User: The target is ribosome hibernation promoting factor from Pseudomonadota.

Target sequence: MQLSITGQQLEVTDSLRGYITEKMDRIERHFDHMVNAHFVLHVQKQIHEAEATLNAPGATIHANAKSGQMYAAIDTLIDKLDAQVRKYKEKQVDHHRSEGGMSANIEPLIESQEEA

Starting nanobody: AVQLQASGGGFVQPGGSLRLSCAASGFTDSTSVSGWFRQAPGKEREFVSAIIWSNGLTYYADSVKGRFTISRDNSKNTVYLQMNSLRAEDTATYYCARIDGDTSVFLGVADEYDVWGQGTQVTVSS

Folding the sequences together gives this model.
Amino acid sequence: MQLSITGQQLEVTDSLRGYITEKMDRIERHFDHMVNAHFVLHVQKQIHEAEATLNAPGATIHANAKSGQMYAAIDTLIDKLDAQVRKYKEKQVDHHRSEGGMSANIEPLIESQEEA
Amino acid sequence: AVQLQASGGGFVQPGGSLRLSCAASGFTDSTSVSGWFRQAPGKEREFVSAIIWSNGLTYYADSVKGRFTISRDNSKNTVYLQMNSLRAEDTATYYCARIDGDTSVFLGVADEYDVWGQGTQVTVSS
Repeated sequence: MQLSITGQQLEVTDSLRGYITEKMDRIERHFDHMVNAHFVLHVQKQIHEAEATLNAPGATIHANAKSGQMYAAIDTLIDKLDAQVRKYKEKQVDHHRSEGGMSANIEPLIESQEEA
Repeated sequence: AVQLQASGGGFVQPGGSLRLSCAASGFTDSTSVSGWFRQAPGKEREFVSAIIWSNGLTYYADSVKGRFTISRDNSKNTVYLQMNSLRAEDTATYYCARIDGDTSVFLGVADEYDVWGQGTQVTVSS
């Protein structure tokens, strides 16, 4: 999996980079089909925002979180990403192997209460 | 409350270009994602493109990558879709949509989007 981290009006320190990398390693242990992940860290007026987009076969996950401290924003973001990865895994177990939704085509099961 | 107005649709020959606009009124500070979807008669609404407001990153369906470009103008609270090299299969009603606030979503899933504009018709025919 390719991982990139960008800061907007903020220096991405080795400490922040290491923290995100360690947390993403944990998620990747549960799910090894991720193609890439892009994190963007931003600070404006003492509001710390962390956001990420994860790309996987047939899905693109986006999440964000805000806090008064960047590590707290990252923690919340990672929890959101982990939850979405778990939802993605559940849908993938129910799919036929021959189905080839490769682009941004959307998992129909995410929109259905019946889990089609 | 935010309202979205899509415009710029029309009739165009194959290979032609159109630029769609999506203006927002009732501004909110917390826009996270803007997106374009399209729906042809008898088909499901499909994802076209999205832009992340805070960082400017863009995403495209494979069928339009390299031909369509999404962009934004923060000063006008407006999102654009430049459509080049149009084909007959691009004929559809195009909808803009957005997600506000803190979110955790699948970008290409229409039900994830909170606010929708009225559609604008794009027809590509010789």

Reply: Every structure and every gain, loss or neutral effect here is a computational estimate, not a measurement.

User: What happens to affinity when S54Y+T103D is introduced into the binder?

Reply: Predicted affinity falls sharply. In the parent, S54 in CDR2 hydrogen-bonds to target E51, and T103 in CDR3 pairs backbones with target N64. The mutant has no reliable bound structure, so neither the bulky ring nor the new charge can be singled out.

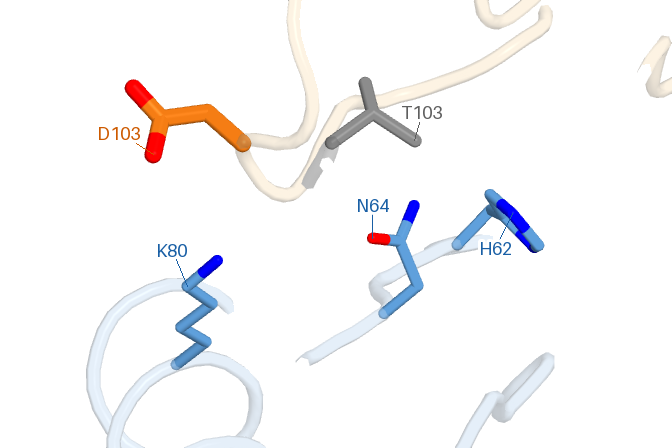
T103D near target H62, N64 and K80, with the old side chain gray, the new one orange and target residues blue. Throughout, dashed lines are the polar contacts of just the one model drawn; the discussion ignores those that don't recur across predictions.

User: Sort T103S alone into one of three bins: stronger binder, weaker binder, or no change.

Reply: Weaker binder, by prediction. Serine keeps threonine's hydroxyl but lacks its methyl group. That might loosen the backbone pairing with target N64 in this parent, but the mutant's placement is too uncertain to tell.

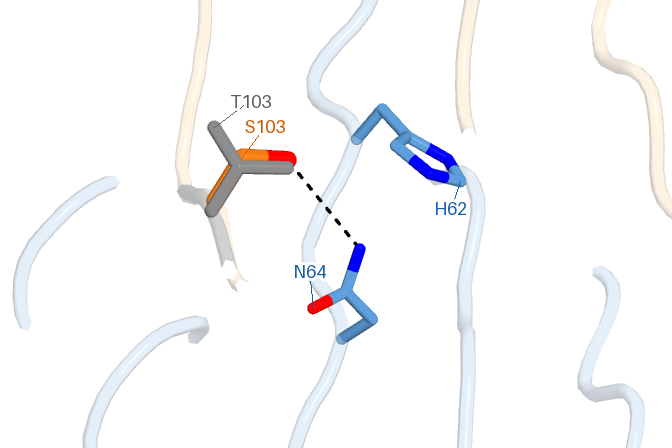
T103S beside target H62 and N64.

User: Is binding better after S32R+F106E, or not?

Reply: Better, the predictions say, and this mutant becomes the parent. In CDR1, S32 hydrogen-bonds to target N64, whereas R32 forms salt bridges with target E49 and E51, despite the like charge of target K66 nearby. In CDR3, F106 lies against target A59, I61, Q84, K87 and Y88; E106 keeps the A59 contact and pairs with target K91.

Binder V33 and D102 gain contacts, while binder N55 and Y59 lose hydrogen bonds. Complementary charges plausibly outweigh the losses, though neither substitution is tested alone.

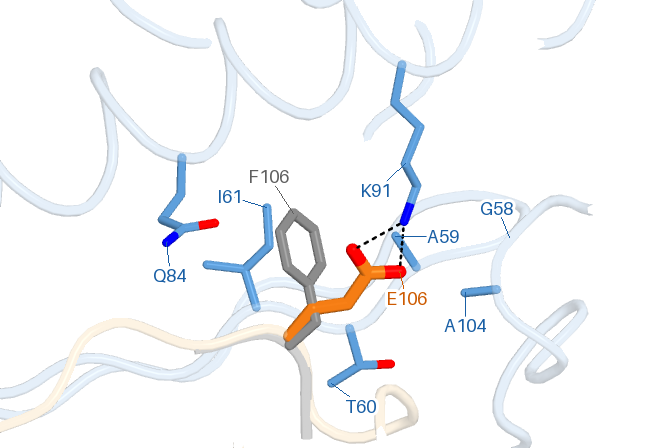
F106E among target A59, I61, Q84 and K91.

User: Suppose I introduce E112Y. What happens to binding?

Reply: Predicted binding increases, and the substitution is carried forward. Binder E112, in CDR3, has no stable partner, but tyrosine hydrogen-bonds to Q84 and K87 on a target helix. Its longer reach probably helps, even though binder D102 and T103 each lose a hydrogen bond to target N64.

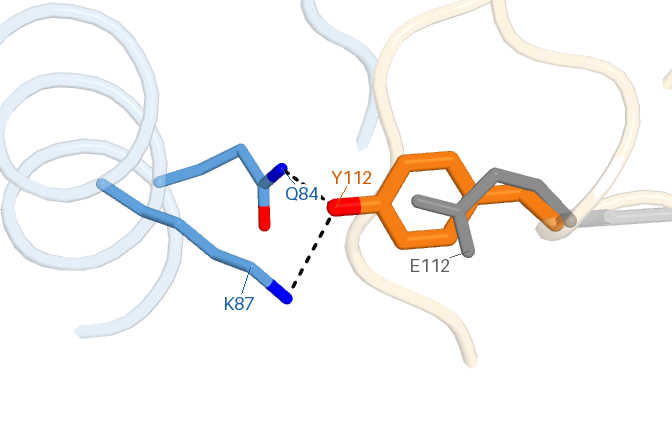
E112Y beside target Q84 and K87.

User: Is N55R+L57N a neutral change as far as binding goes?

Reply: No, it is predicted to be very detrimental. In CDR2, R55 rests on target V40 just as the asparagine does, but N57 gives up leucine's packing against target H38 and Q113, and the binder shifts. A small polar side chain may cover that patch poorly, although the arginine could share the blame.

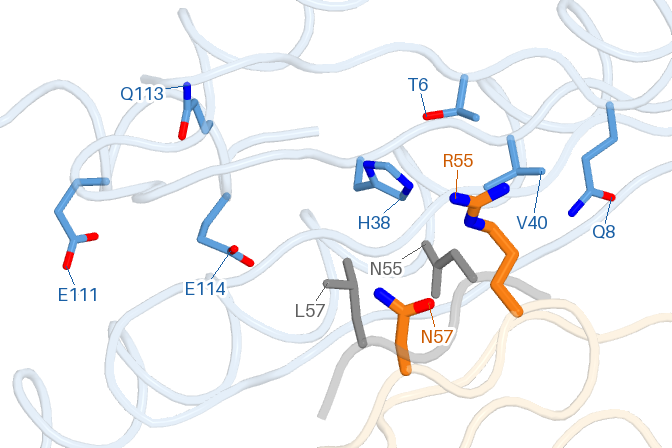
N55R+L57N near target H38, V40 and Q113.

User: True or false: G56M+Y59I strengthens binding to the target.

Reply: False; predicted binding is essentially unchanged, so the parent stays. In CDR2, G56 only grazes target E114, and methionine finds no lasting partner. Y59 spans target T53, N55, T60 and E111, of which isoleucine keeps only T60. Binder R32 also loses its salt bridge to target E51. New packing by binder S54 and L57 may compensate.

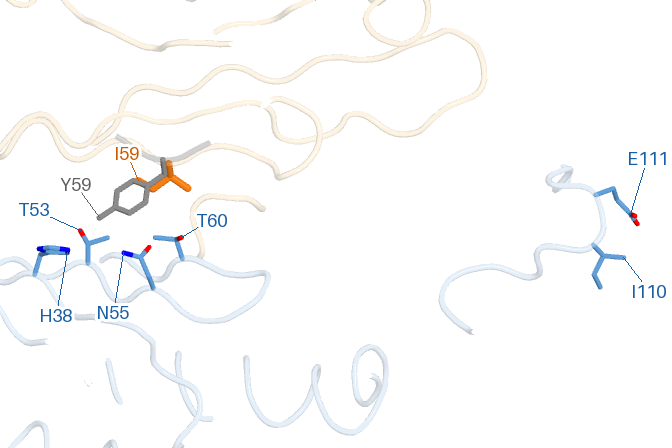
Y59I near target T53, N55, T60 and E111.

User: What happens to affinity with L57Y+T103S+D111F?

Reply: Computed affinity rises, making this the new parent. Y57 keeps leucine's contacts with target H38 and Q113 and extends to target E111. S103 loses the backbone pairing with target N64 and only brushes target H62, while binder position 111 has no persistent contact before or after.

Elsewhere, binder D102 gains a backbone hydrogen bond to target K80, S104 settles against target Q84, and R32 trades its bridge to target E51 for packing on N64. The broader ring at 57 is a plausible contributor, but the three substitutions share the credit.

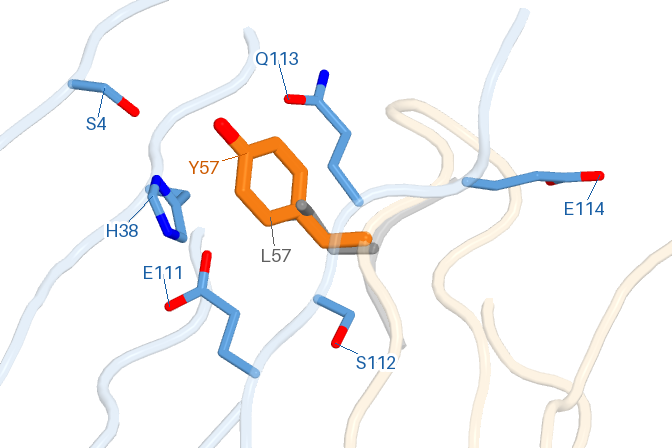
L57Y beside target H38, E111 and Q113.

User: Where does Y57L+D100E+V105I belong: stronger binder, weaker binder, or no change?

Reply: A much weaker binder, as modelled. L57 holds target H38 but loses E111 and Q113. In CDR3, position 100 has no stable contact either way, and I105 keeps valine's contacts with target H62. Binder T58 loses a hydrogen bond to target S112, and R72 its salt bridge to target E114, suggesting a looser hold on the target's C-terminal stretch.

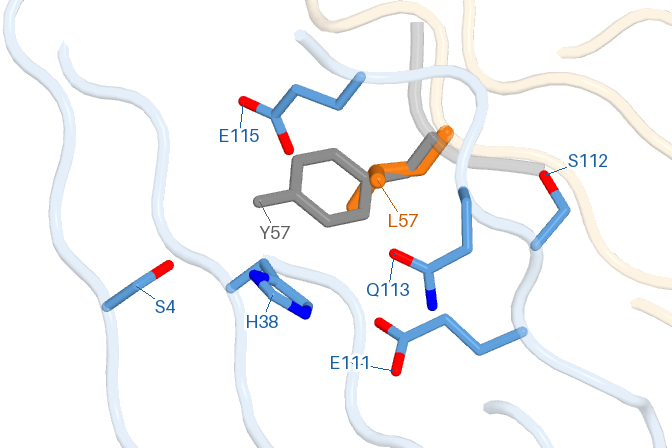
Y57L near target H38, E111, S112 and Q113.

User: Is binding better after V105I alone, or not?

Reply: It is predicted to be far worse. Both valine and isoleucine pair backbones with target H62 and pack against it, so the contacts do not explain the drop.

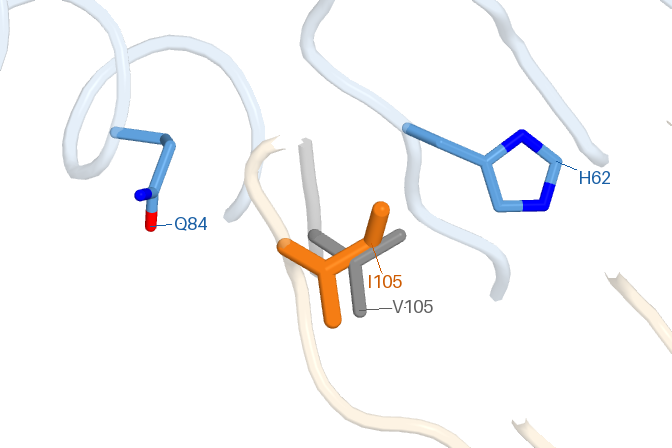
V105I near target H62 and Q84.

User: Suppose I introduce Y57L+I99V+V105I. What happens to binding?

Reply: Predicted binding stays put, and the parent is kept. L57 touches target H38 and Q113 but misses E111, and I105 stays on target H62. Neither residue at CDR3 position 99 engages the target steadily. Binder S103 gains hydrogen bonds to target N64, while R32, D102 and S104 each lose a contact. The smaller V99 may let the loop adjust and offset the cost of I105.

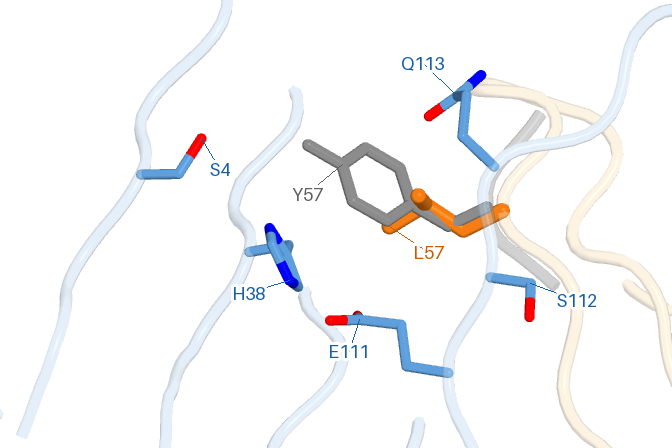
Y57L among target S4, H38, E111 and Q113.

User: Is Y59H+L107I+Y112L neutral for binding?

Reply: No, the predicted effect is severely detrimental. In the parent, Y59 covers target T53, N55, T60, L109 and E111, L107 in CDR3 lies on target T60 and H62, and Y112 hydrogen-bonds to target Q84. Leucine's side chain cannot make that bond, but with no dependable model of the mutant complex, the cause stays open.

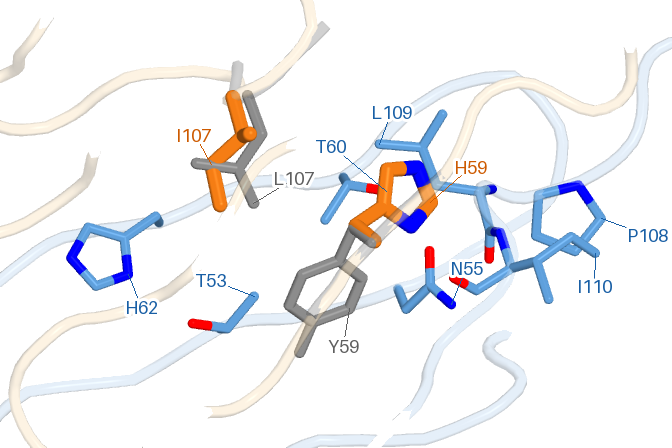
Y59H+L107I laid onto the parent's pose, near target T53, N55, T60 and H62.

User: True or false: N55D+Y57R+E106K strengthens binding.

Reply: False; modelled binding gets much weaker. Binder N55 normally touches target V40, Y57 covers target H38, E111 and Q113, and E106 meets target Y88 and K91. Lysine at 106 would replace the salt bridge to K91 with likely repulsion. That is an inference, since no convincing bound arrangement emerges and three positions change together.

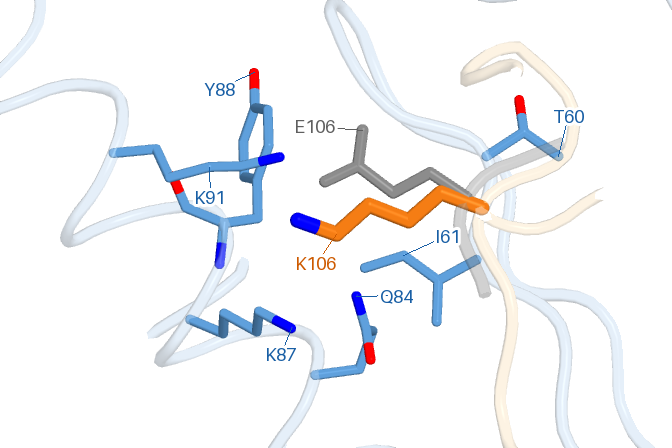
E106K laid onto the parent's pose, near target K87, Y88 and K91.

User: What happens to affinity when L107V is introduced?

Reply: Expected affinity falls. Valine keeps the backbone pairing and packing with target T60 but loses target H62, probably because it is shorter. The binder also shifts, and its Y57 leaves target E111 and Q113 for P108.

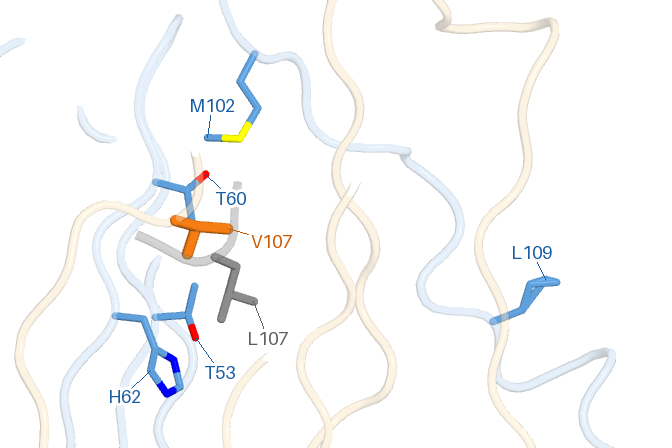
L107V beside target T60 and H62.

User: Sort L107F: stronger binder, weaker binder, or no change?

Reply: A far weaker binder in the predictions. The mutant cannot be placed with confidence, so its contacts are unknown. Taken with valine, this suggests that the space by target T60 and H62 suits leucine's size and shape better than a shorter branch or a rigid ring.

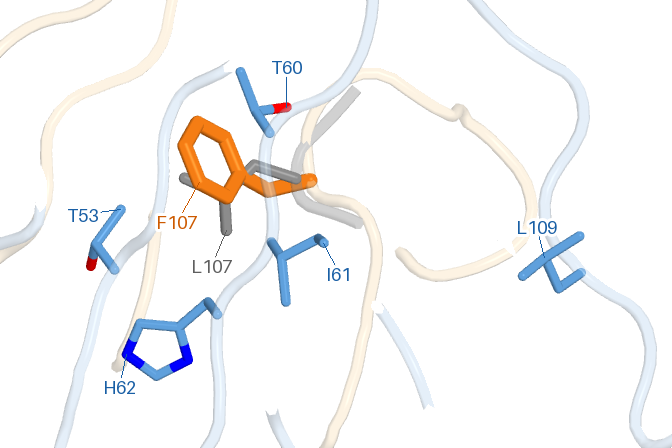
L107F near target T53, T60, H62 and L109.

User: Is binding better after Y57L+V105I, or not?

Reply: No, computed binding is much worse. L57 retains only target H38, while I105 keeps its contacts with target H62. The binder moves, separating its T58 from target S112 and its F47 from target L109. This mutant differs from the neutral triple only by lacking I99V, so V99 appears to compensate in this background, presumably indirectly.

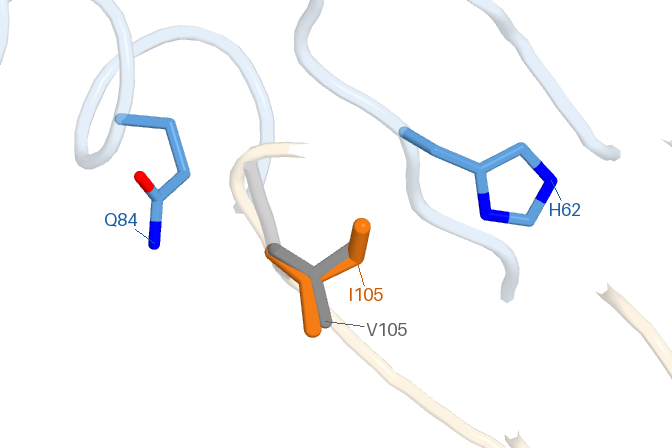
V105I near target H62 and Q84, with the parent laid onto the mutant's pose.

User: Which design is best overall?

Reply: The one carrying S32R+L57Y+T103S+F106E+D111F+E112Y. It is predicted to bind far better than the starting nanobody, with moderate confidence in the interface.

Final sequence: AVQLQASGGGFVQPGGSLRLSCAASGFTDSTRVSGWFRQAPGKEREFVSAIIWSNGYTYYADSVKGRFTISRDNSKNTVYLQMNSLRAEDTATYYCARIDGDSSVELGVAFYYDVWGQGTQVTVSS

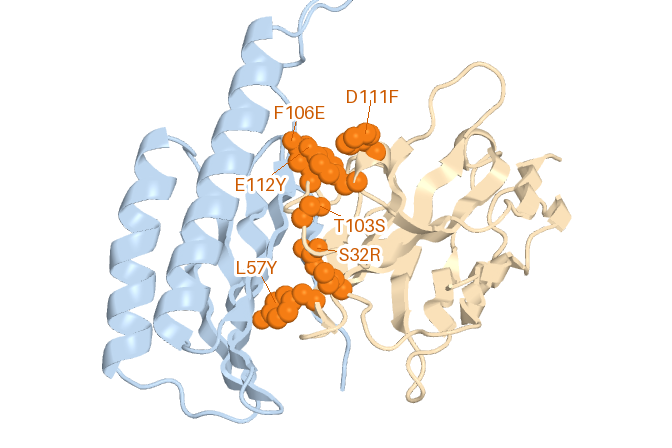
The whole final complex, with the target pale blue, the binder pale orange and side chains that differ from the start as orange spheres.

User: What does this target want from a binder?

Reply: The predictions favor backbone pairing in two places: binder V105 and L107 with target H62 and T60, and binder G56, T58 and Y60 with target E114, S112 and I110. Toward the target helix, they favor polar partners: glutamate at 106 for target K91 and tyrosine at 112 for target Q84. The best design also has tyrosine at 57 across target H38, E111 and Q113, and arginine at 32 against target N64. Of the retained substitutions, only E112Y shows a predicted benefit on its own.

The predictions favor keeping leucine at 107 over valine or phenylalanine, and avoiding isoleucine at 105, which is tolerated only in the mutant carrying I99V. Less directly, they argue against asparagine or arginine at 57 and a positive charge at 106. Context matters too: T103S lowers predicted binding in the starting nanobody, yet it is part of the best design.